Interviewer: A binder at this site on the rhodanese domain-containing protein from Floricoccus has to cover greasy side chains while satisfying the polar and charged groups scattered among them. We begin with a nanobody, numbering each chain sequentially rather than by an antibody scheme.

The target sequence: MIEQISTTDLENLINKDKDDSLIIVDVREPYEYEEGHIADSVNIPLNQLPLALESFEEDQNYYIICHLGQRSMHACNYLAANDIKTTNVIGGMEAWTGDIEIGNEY

The starting nanobody: EVQLVESGGGLVQPGGSLRLSCAASGGTSSLNVMGWFRQAPGKEREFVAAIYRSSGSTAYADSVKGRFTISADNSKNTAYLQMNSLKPEDTAVYYCAKSRERFNLDWGQGTLVTVSS

Predicted structure:
């Protein structure tokens, strides 16, 4: 039972986030992230999630994105099996039309 | 800066065992999680095992469950991977990784494990 959100609705949430409680996690490979990603997103390649579980905080809202939405759904299921609730971004970066940052700064 | 040094790789016959070690140095005292990844020729690097220092909790890839055991000696800042019942498909370069802040990992240089008759 993984919650899902469209890229359009995610962009609207980002524009309205007054509490800085929204975190976008990009599970693509570093080279994909460096070529263009959502501003202020963090990169955690999918195969590294087993080492990142303690980095997820209860008072944050996590949205998981990849290229098309498939790797991110896998990430959401893995995190849910470890009692970490996240939301999958349908359509991934391919459907994203908002602001893009290039490089590996966050 | 953290340095990770793997050791214990080598050539072993199918059904054999190896124990890999990963020593962390470089001064950080906050070693939250350490793990092992592997990369076979022509394949993507894959997760093998992880151990969380504070809780002792472990995680394993399905392909190694029941055969590999990860452990840690926190006094030595060292993680170990005991690999039993080795198969040819376990042949790979094994990399140690350690967590650091902001979801980033530090990586070792790798140690080669070859399982072949």

Designer: All the structures and binding effects here come from computation, not measurement. Initially, the nanobody's framework residues F37 and F47 lie against target L51, with the CDR loops gathered around. Each candidate is compared with the working design, the best so far.

Interviewer: What about V33→I in CDR1, with F103→Y and L105→F in CDR3? V33 touches target L51, F103 covers target V42, I44, S55 and F56, and L105 meets target Q48 and L51.

Designer: The candidate ranks far worse and has no reliable predicted pose. All three side chains grow, so crowding is plausible, but no single mutation can be blamed.

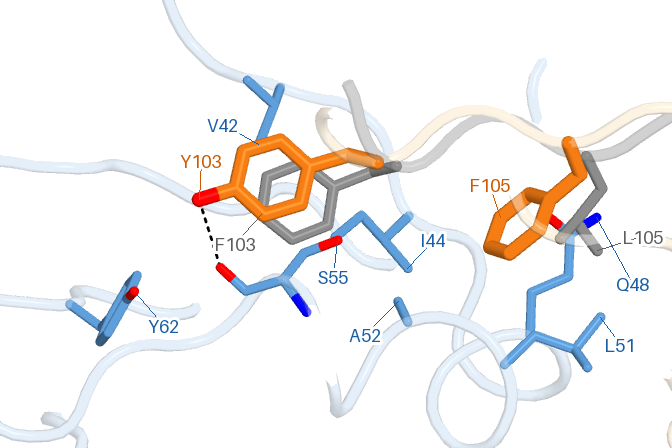
F103→Y and L105→F near target V42, I44, Q48 and L51, with old side chains gray, new ones orange and target residues blue. Only one of the repeated predictions is pictured each time, with dashes for its possible hydrogen bonds; the text counts only contacts that most of the models share.

Interviewer: Take Y52→F and S54→Y in CDR2, with N104→L in CDR3. Y52 hydrogen-bonds to the backbone of target P50 and L53 and rests against L53 and E54. Binder S54 grazes target E54, and binder N104 has no lasting contact.

Designer: Predicted affinity is far lower, and the model cannot place the nanobody with confidence. Phenylalanine lacks tyrosine's hydrogen-bonding hydroxyl, but the other mutations could matter as much.

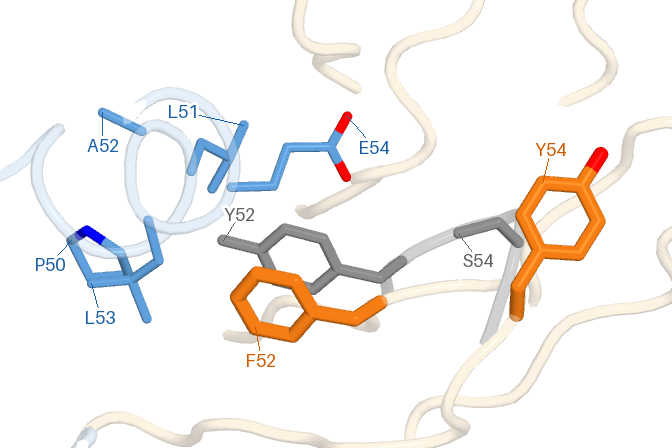
Y52→F and S54→Y beside target P50, L53 and E54.

Interviewer: And Y52→N and S54→I, from those same contacts, with R102→K in CDR3, where the arginine skims target Y106?

Designer: This ranks better and becomes the working design. Binder N52 hydrogen-bonds to target E54, I54 has no stable contact, and K102 brushes target S55. In CDR1, N32 gains backbone and side-chain hydrogen bonds to E54, and V33 now leans on it too. Removing the ring may give the glutamate access to these partners, though the three mutations share the credit.

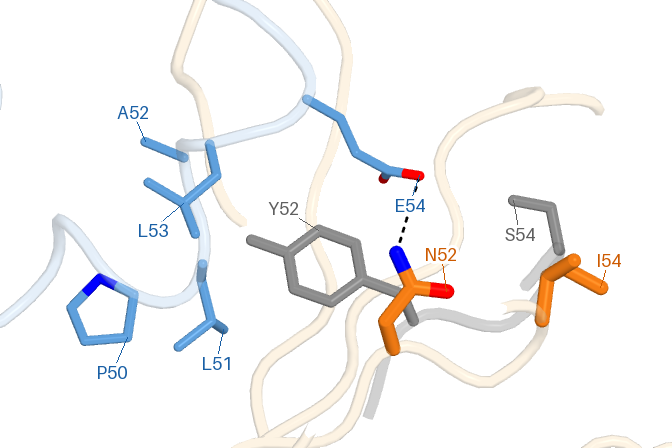
Y52→N and S54→I near target P50, L53 and E54.

Interviewer: What does N32→H do, given that the asparagine lies against target E54 and bonds to it?

Designer: The predicted effect is neutral, so N32 stays. Histidine keeps the same contacts, probably because it can also donate a hydrogen bond to a carboxylate.

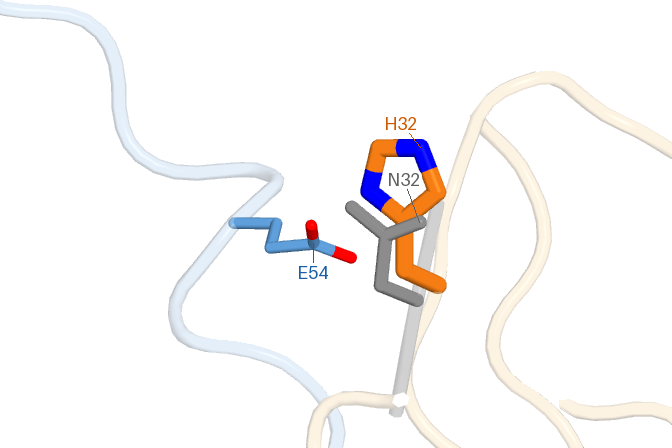
N32→H beside target E54.

Interviewer: How about L105→Y alone, replacing the leucine against target Q48 and L51?

Designer: It is far less likely to bind, by the model, and no dependable pose emerges. The space beside L51 may fit a leucine but be too tight for an aromatic ring.

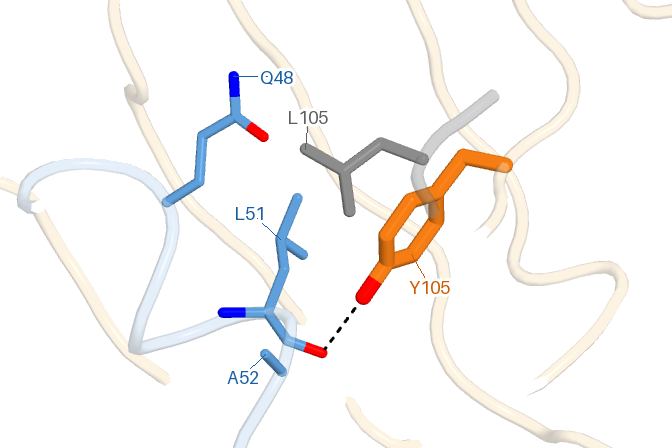
L105→Y near target Q48, L51 and A52.

Interviewer: And F103→Y alone, adding a hydroxyl to the ring that covers target V42, I44, S55 and F56?

Designer: That ranks worse. Tyrosine keeps V42, I44 and S55 but loses F56. I infer that a hydroxyl is awkward in this largely nonpolar patch, where it trades water for little in return.

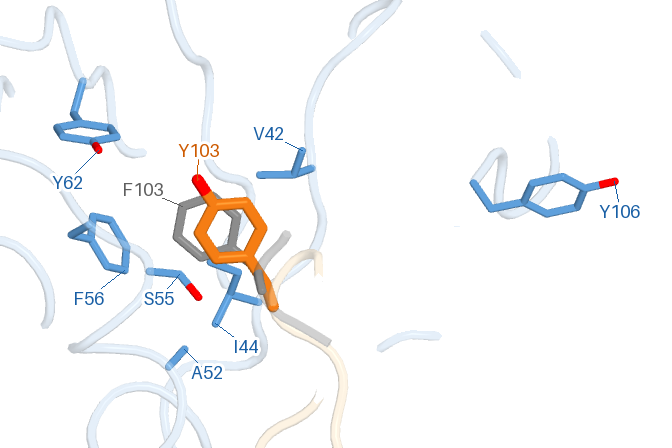
F103→Y among target V42, I44, S55 and F56.

Interviewer: Consider V33→I, E101→D and F103→L. V33 touches target L51 and E54, E101 in CDR3 has no consistent partner, and F103 sits in its patch.

Designer: The predicted effect is strongly negative. I33 keeps the valine's contacts, D101 remains unpaired, and L103 misses target F56. Losing the ring may be costly, but this combination cannot establish that.

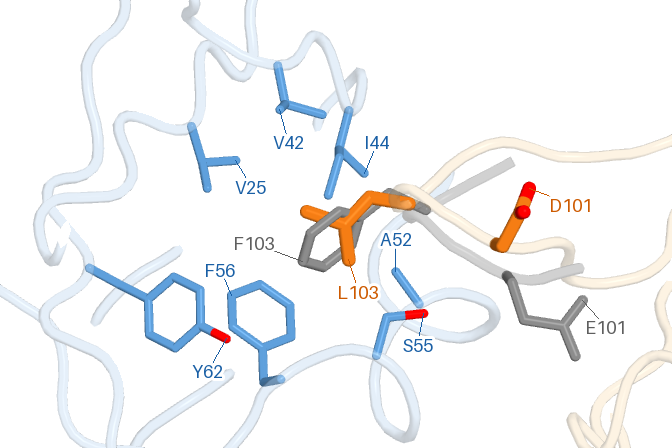
F103→L and E101→D, with target V42, I44, S55 and F56.

Interviewer: What happens with V33→P, at that same spot against target L51 and E54?

Designer: Predicted affinity is much lower. P33 touches only E54, binder N32 loses its hydrogen bonds to that glutamate, and binder F47 comes off L51. Proline restricts the backbone and has no amide hydrogen, so it probably distorts how CDR1 meets the target.

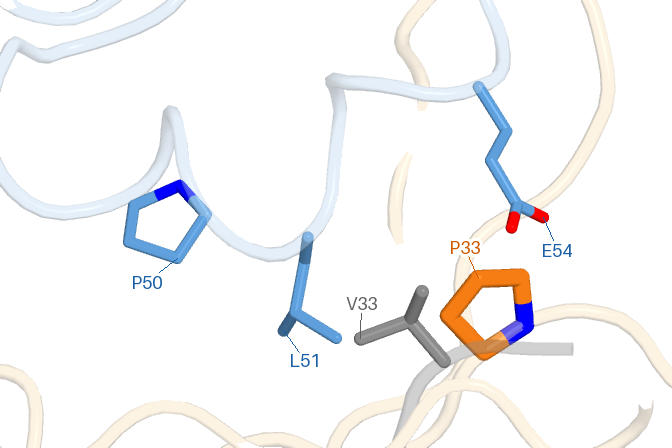
V33→P near target P50, L51 and E54.

Interviewer: Suppose we combine K102→R, F103→Y and L105→I. K102 brushes target S55, F103 covers the patch around target I44, and L105 meets target Q48 and L51.

Designer: The candidate ranks far worse. R102 grazes target S55 and Y106, Y103 keeps the patch and adds a backbone hydrogen bond to S55, and I105 retains the leucine's partners. Binder A50 loses target L51, but the contacts hardly explain so large a drop.

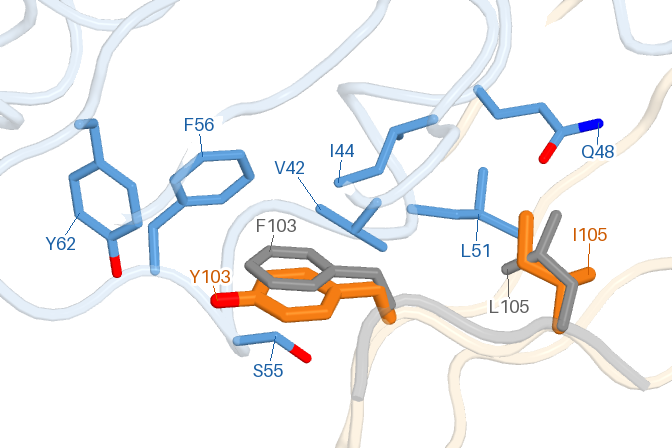
F103→Y and L105→I with target I44, Q48, L51, S55 and F56.

Interviewer: What about binder N104→R, where the asparagine has no regular contact with the target?

Designer: It is more likely to bind, by the model, and is carried forward. R104 lies against target Y106 and hydrogen-bonds to it and to the backbone of the target's own N104. Binder K102 also bonds to Y106's backbone, while V33's backbone gains a bond to target E54 and N52 loses its own. Arginine's reach and hydrogen-bond donors seem to suit the target's C-terminal tail.

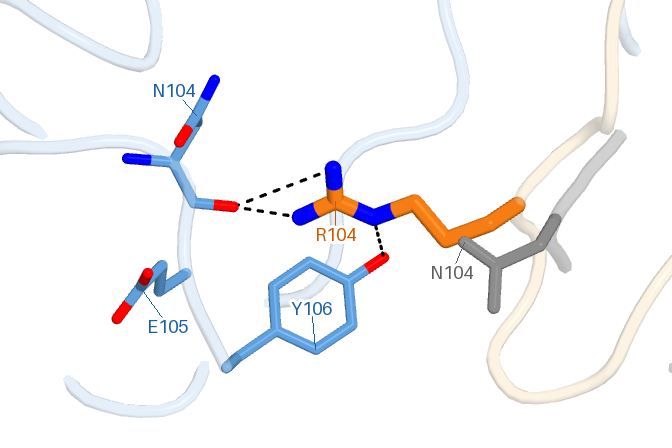
Binder N104→R beside target N104, E105 and Y106.

Interviewer: Then take A50→S and A59→T in CDR2, with R104→M. A50 touches target L51, A59 skims target P50, and R104 holds the tail.

Designer: Predicted affinity is lower. S50 still touches L51 and T59 grazes target Y78, but M104 finds no lasting partner and binder K102 lets go of Y106. Binder N32 and N52 gain contacts with target E54. Releasing the tail is a plausible cause, although the CDR2 mutations may contribute.

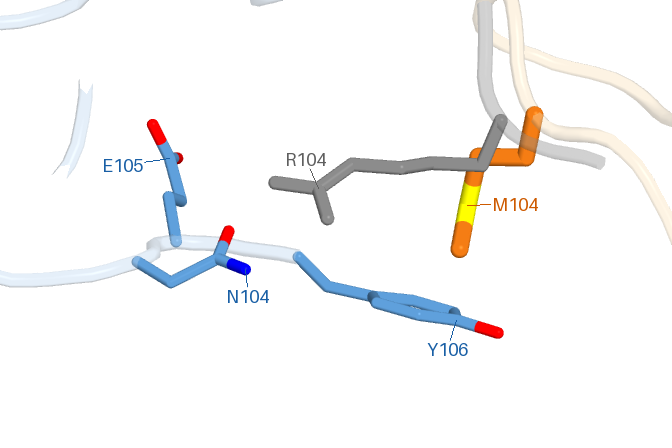
R104→M near target N104, E105 and Y106.

Interviewer: And V33→T? The valine rests against target L51 and E54, with its backbone bonded to E54.

Designer: The predicted effect is positive, making this the working design. T33 keeps L51 and the backbone bond, and its hydroxyl now hydrogen-bonds to E54. Threonine is about valine's size, so it apparently serves the glutamate without giving up the leucine.

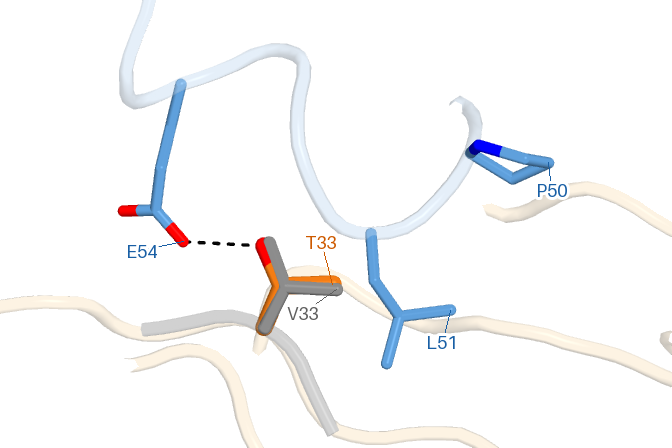
V33→T beside target P50, L51 and E54.

Interviewer: What of R104→F, replacing the arginine that lies on target Y106 and bonds to the tail?

Designer: It ranks worse. F104 still rests on Y106 but cannot make the arginine's hydrogen bonds. Binder K102 loses its backbone bond to Y106, while N52 regains target E54. Nonpolar contact alone appears insufficient here.

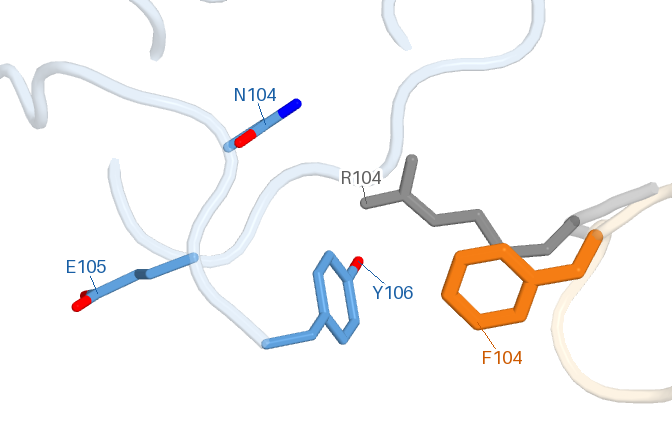
R104→F near target N104, E105 and Y106.

Interviewer: How does K98→R fare in CDR3, where the lysine only skirts target L51?

Designer: Predicted affinity is essentially unchanged, and K98 remains. Arginine is just as marginal to L51, so exchanging positive side chains here probably alters little.

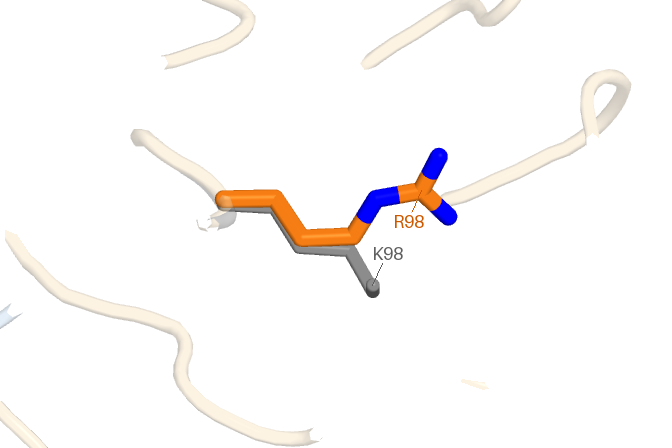
K98→R, with no target residue close enough to be drawn.

Interviewer: And F103→L by itself, removing the ring from target V42, I44, S55 and F56?

Designer: By the model, it is far less likely to bind. L103 reaches target I44, S55, F56 and Y62 but loses V42. Binder L31 and R100 pick up S55. R104 trades its earlier hydrogen bonds for one to target Y106's backbone, and K102 loses its backbone bond to Y106. The smaller side chain seems to settle differently and disturb its neighbors in CDR3.

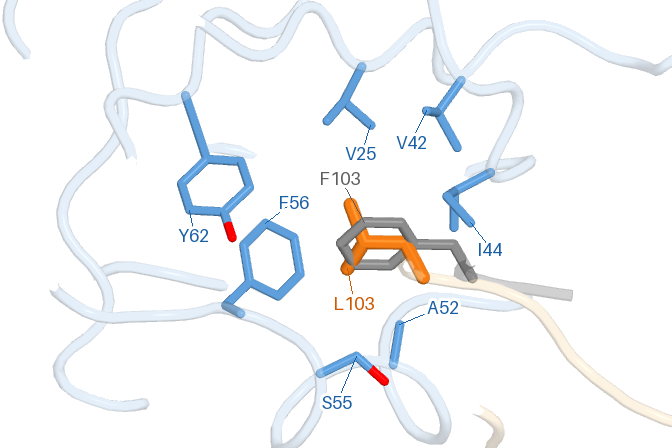
F103→L among target V42, I44, S55, F56 and Y62.

Interviewer: Consider L31→F in CDR1, with F103→N and L105→F. L31 leans on target E54, F103 covers its patch, and L105 meets target Q48 and L51.

Designer: The predicted effect is heavily negative, with no trustworthy pose. A polar amide at 103 and a ring at 105 are both plausible causes, given the single mutations there, but neither is isolated.

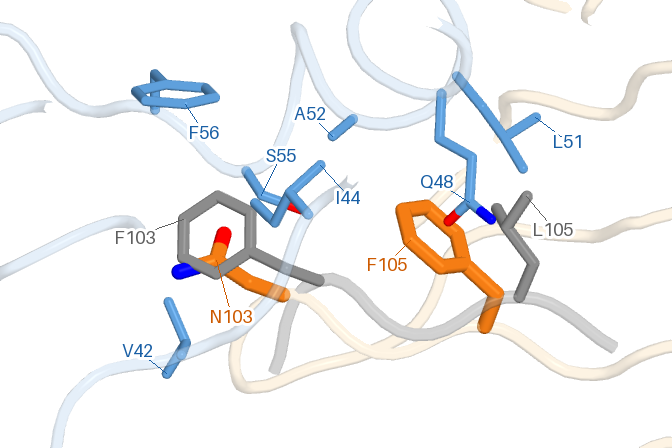
F103→N and L105→F near target V42, I44, Q48, L51 and F56.

Interviewer: From those same contacts, what about L31→R, F103→V and L105→I?

Designer: This ranks far worse, and the placement is again uncertain. Valine may be too short to span the patch, and isoleucine branches differently from leucine. The arginine's part cannot be separated from theirs.

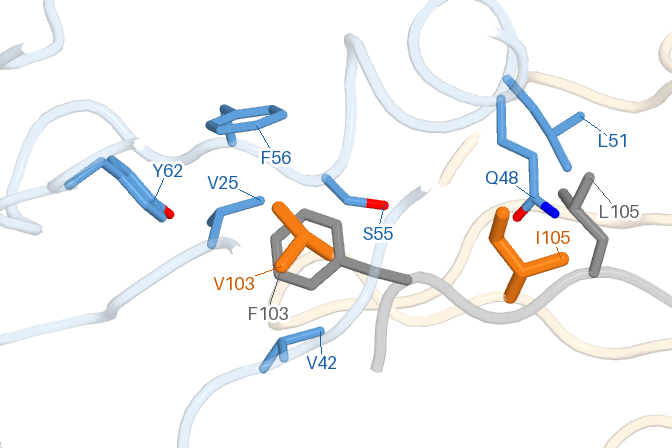
F103→V and L105→I near target V42, Q48, L51 and F56.

Interviewer: And T33→S, where threonine touches target L51 and bonds to target E54 through backbone and hydroxyl?

Designer: It ranks about the same, so T33 stays. Serine preserves those contacts, while binder A50 gains target P50 and binder S99 loses its hydrogen bond to E54. The hydroxyl seems to matter more than the methyl.

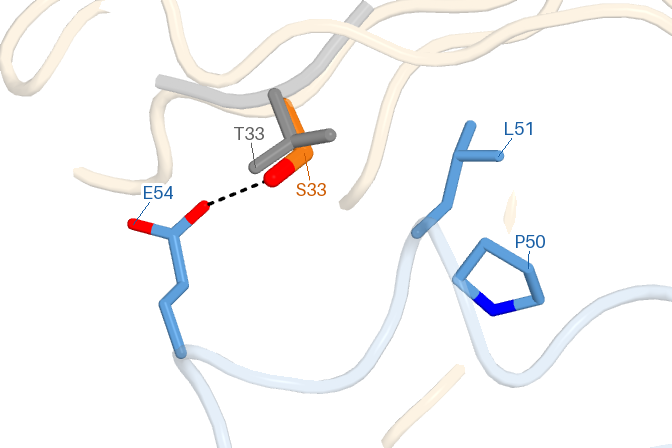
T33→S beside target P50, L51 and E54.

Interviewer: Which design comes out best overall?

Designer: The one carrying V33→T, Y52→N, S54→I, R102→K and N104→R. It ranks far better than the start, and its interface is predicted with confidence.

Its sequence: EVQLVESGGGLVQPGGSLRLSCAASGGTSSLNTMGWFRQAPGKEREFVAAINRISGSTAYADSVKGRFTISADNSKNTAYLQMNSLKPEDTAVYYCAKSREKFRLDWGQGTLVTVSS

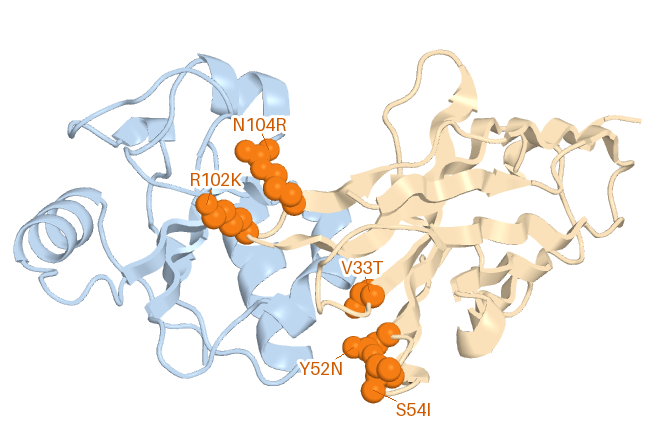
The final complex, with the target pale blue, the binder pale orange and side chains that differ from the start as orange spheres.

Interviewer: What does this target want from a binder?

Designer: The predictions favor a closely fitted nonpolar center with hydrogen-bond donors around it. Binder F103 spans target V42, I44, S55 and F56, while L105, F37, F47 and A50 surround target L51. Binder R45 adds a backbone hydrogen bond to target N47, and binder E44 sits near the like-charged target E29, a possible repulsion left unexplored.

Target E54 suits donors: asparagine or histidine at binder position 32 and a small hydroxyl side chain at 33, with binder S99 also bonding in the final model. The tail around target Y106 favors arginine at binder position 104, which offers both surface contact and hydrogen bonds.

The predictions argue against shrinking the ring at 103 or adding a hydroxyl to it, and against an aromatic ring at 105, proline at 33 or a purely nonpolar side chain at 104.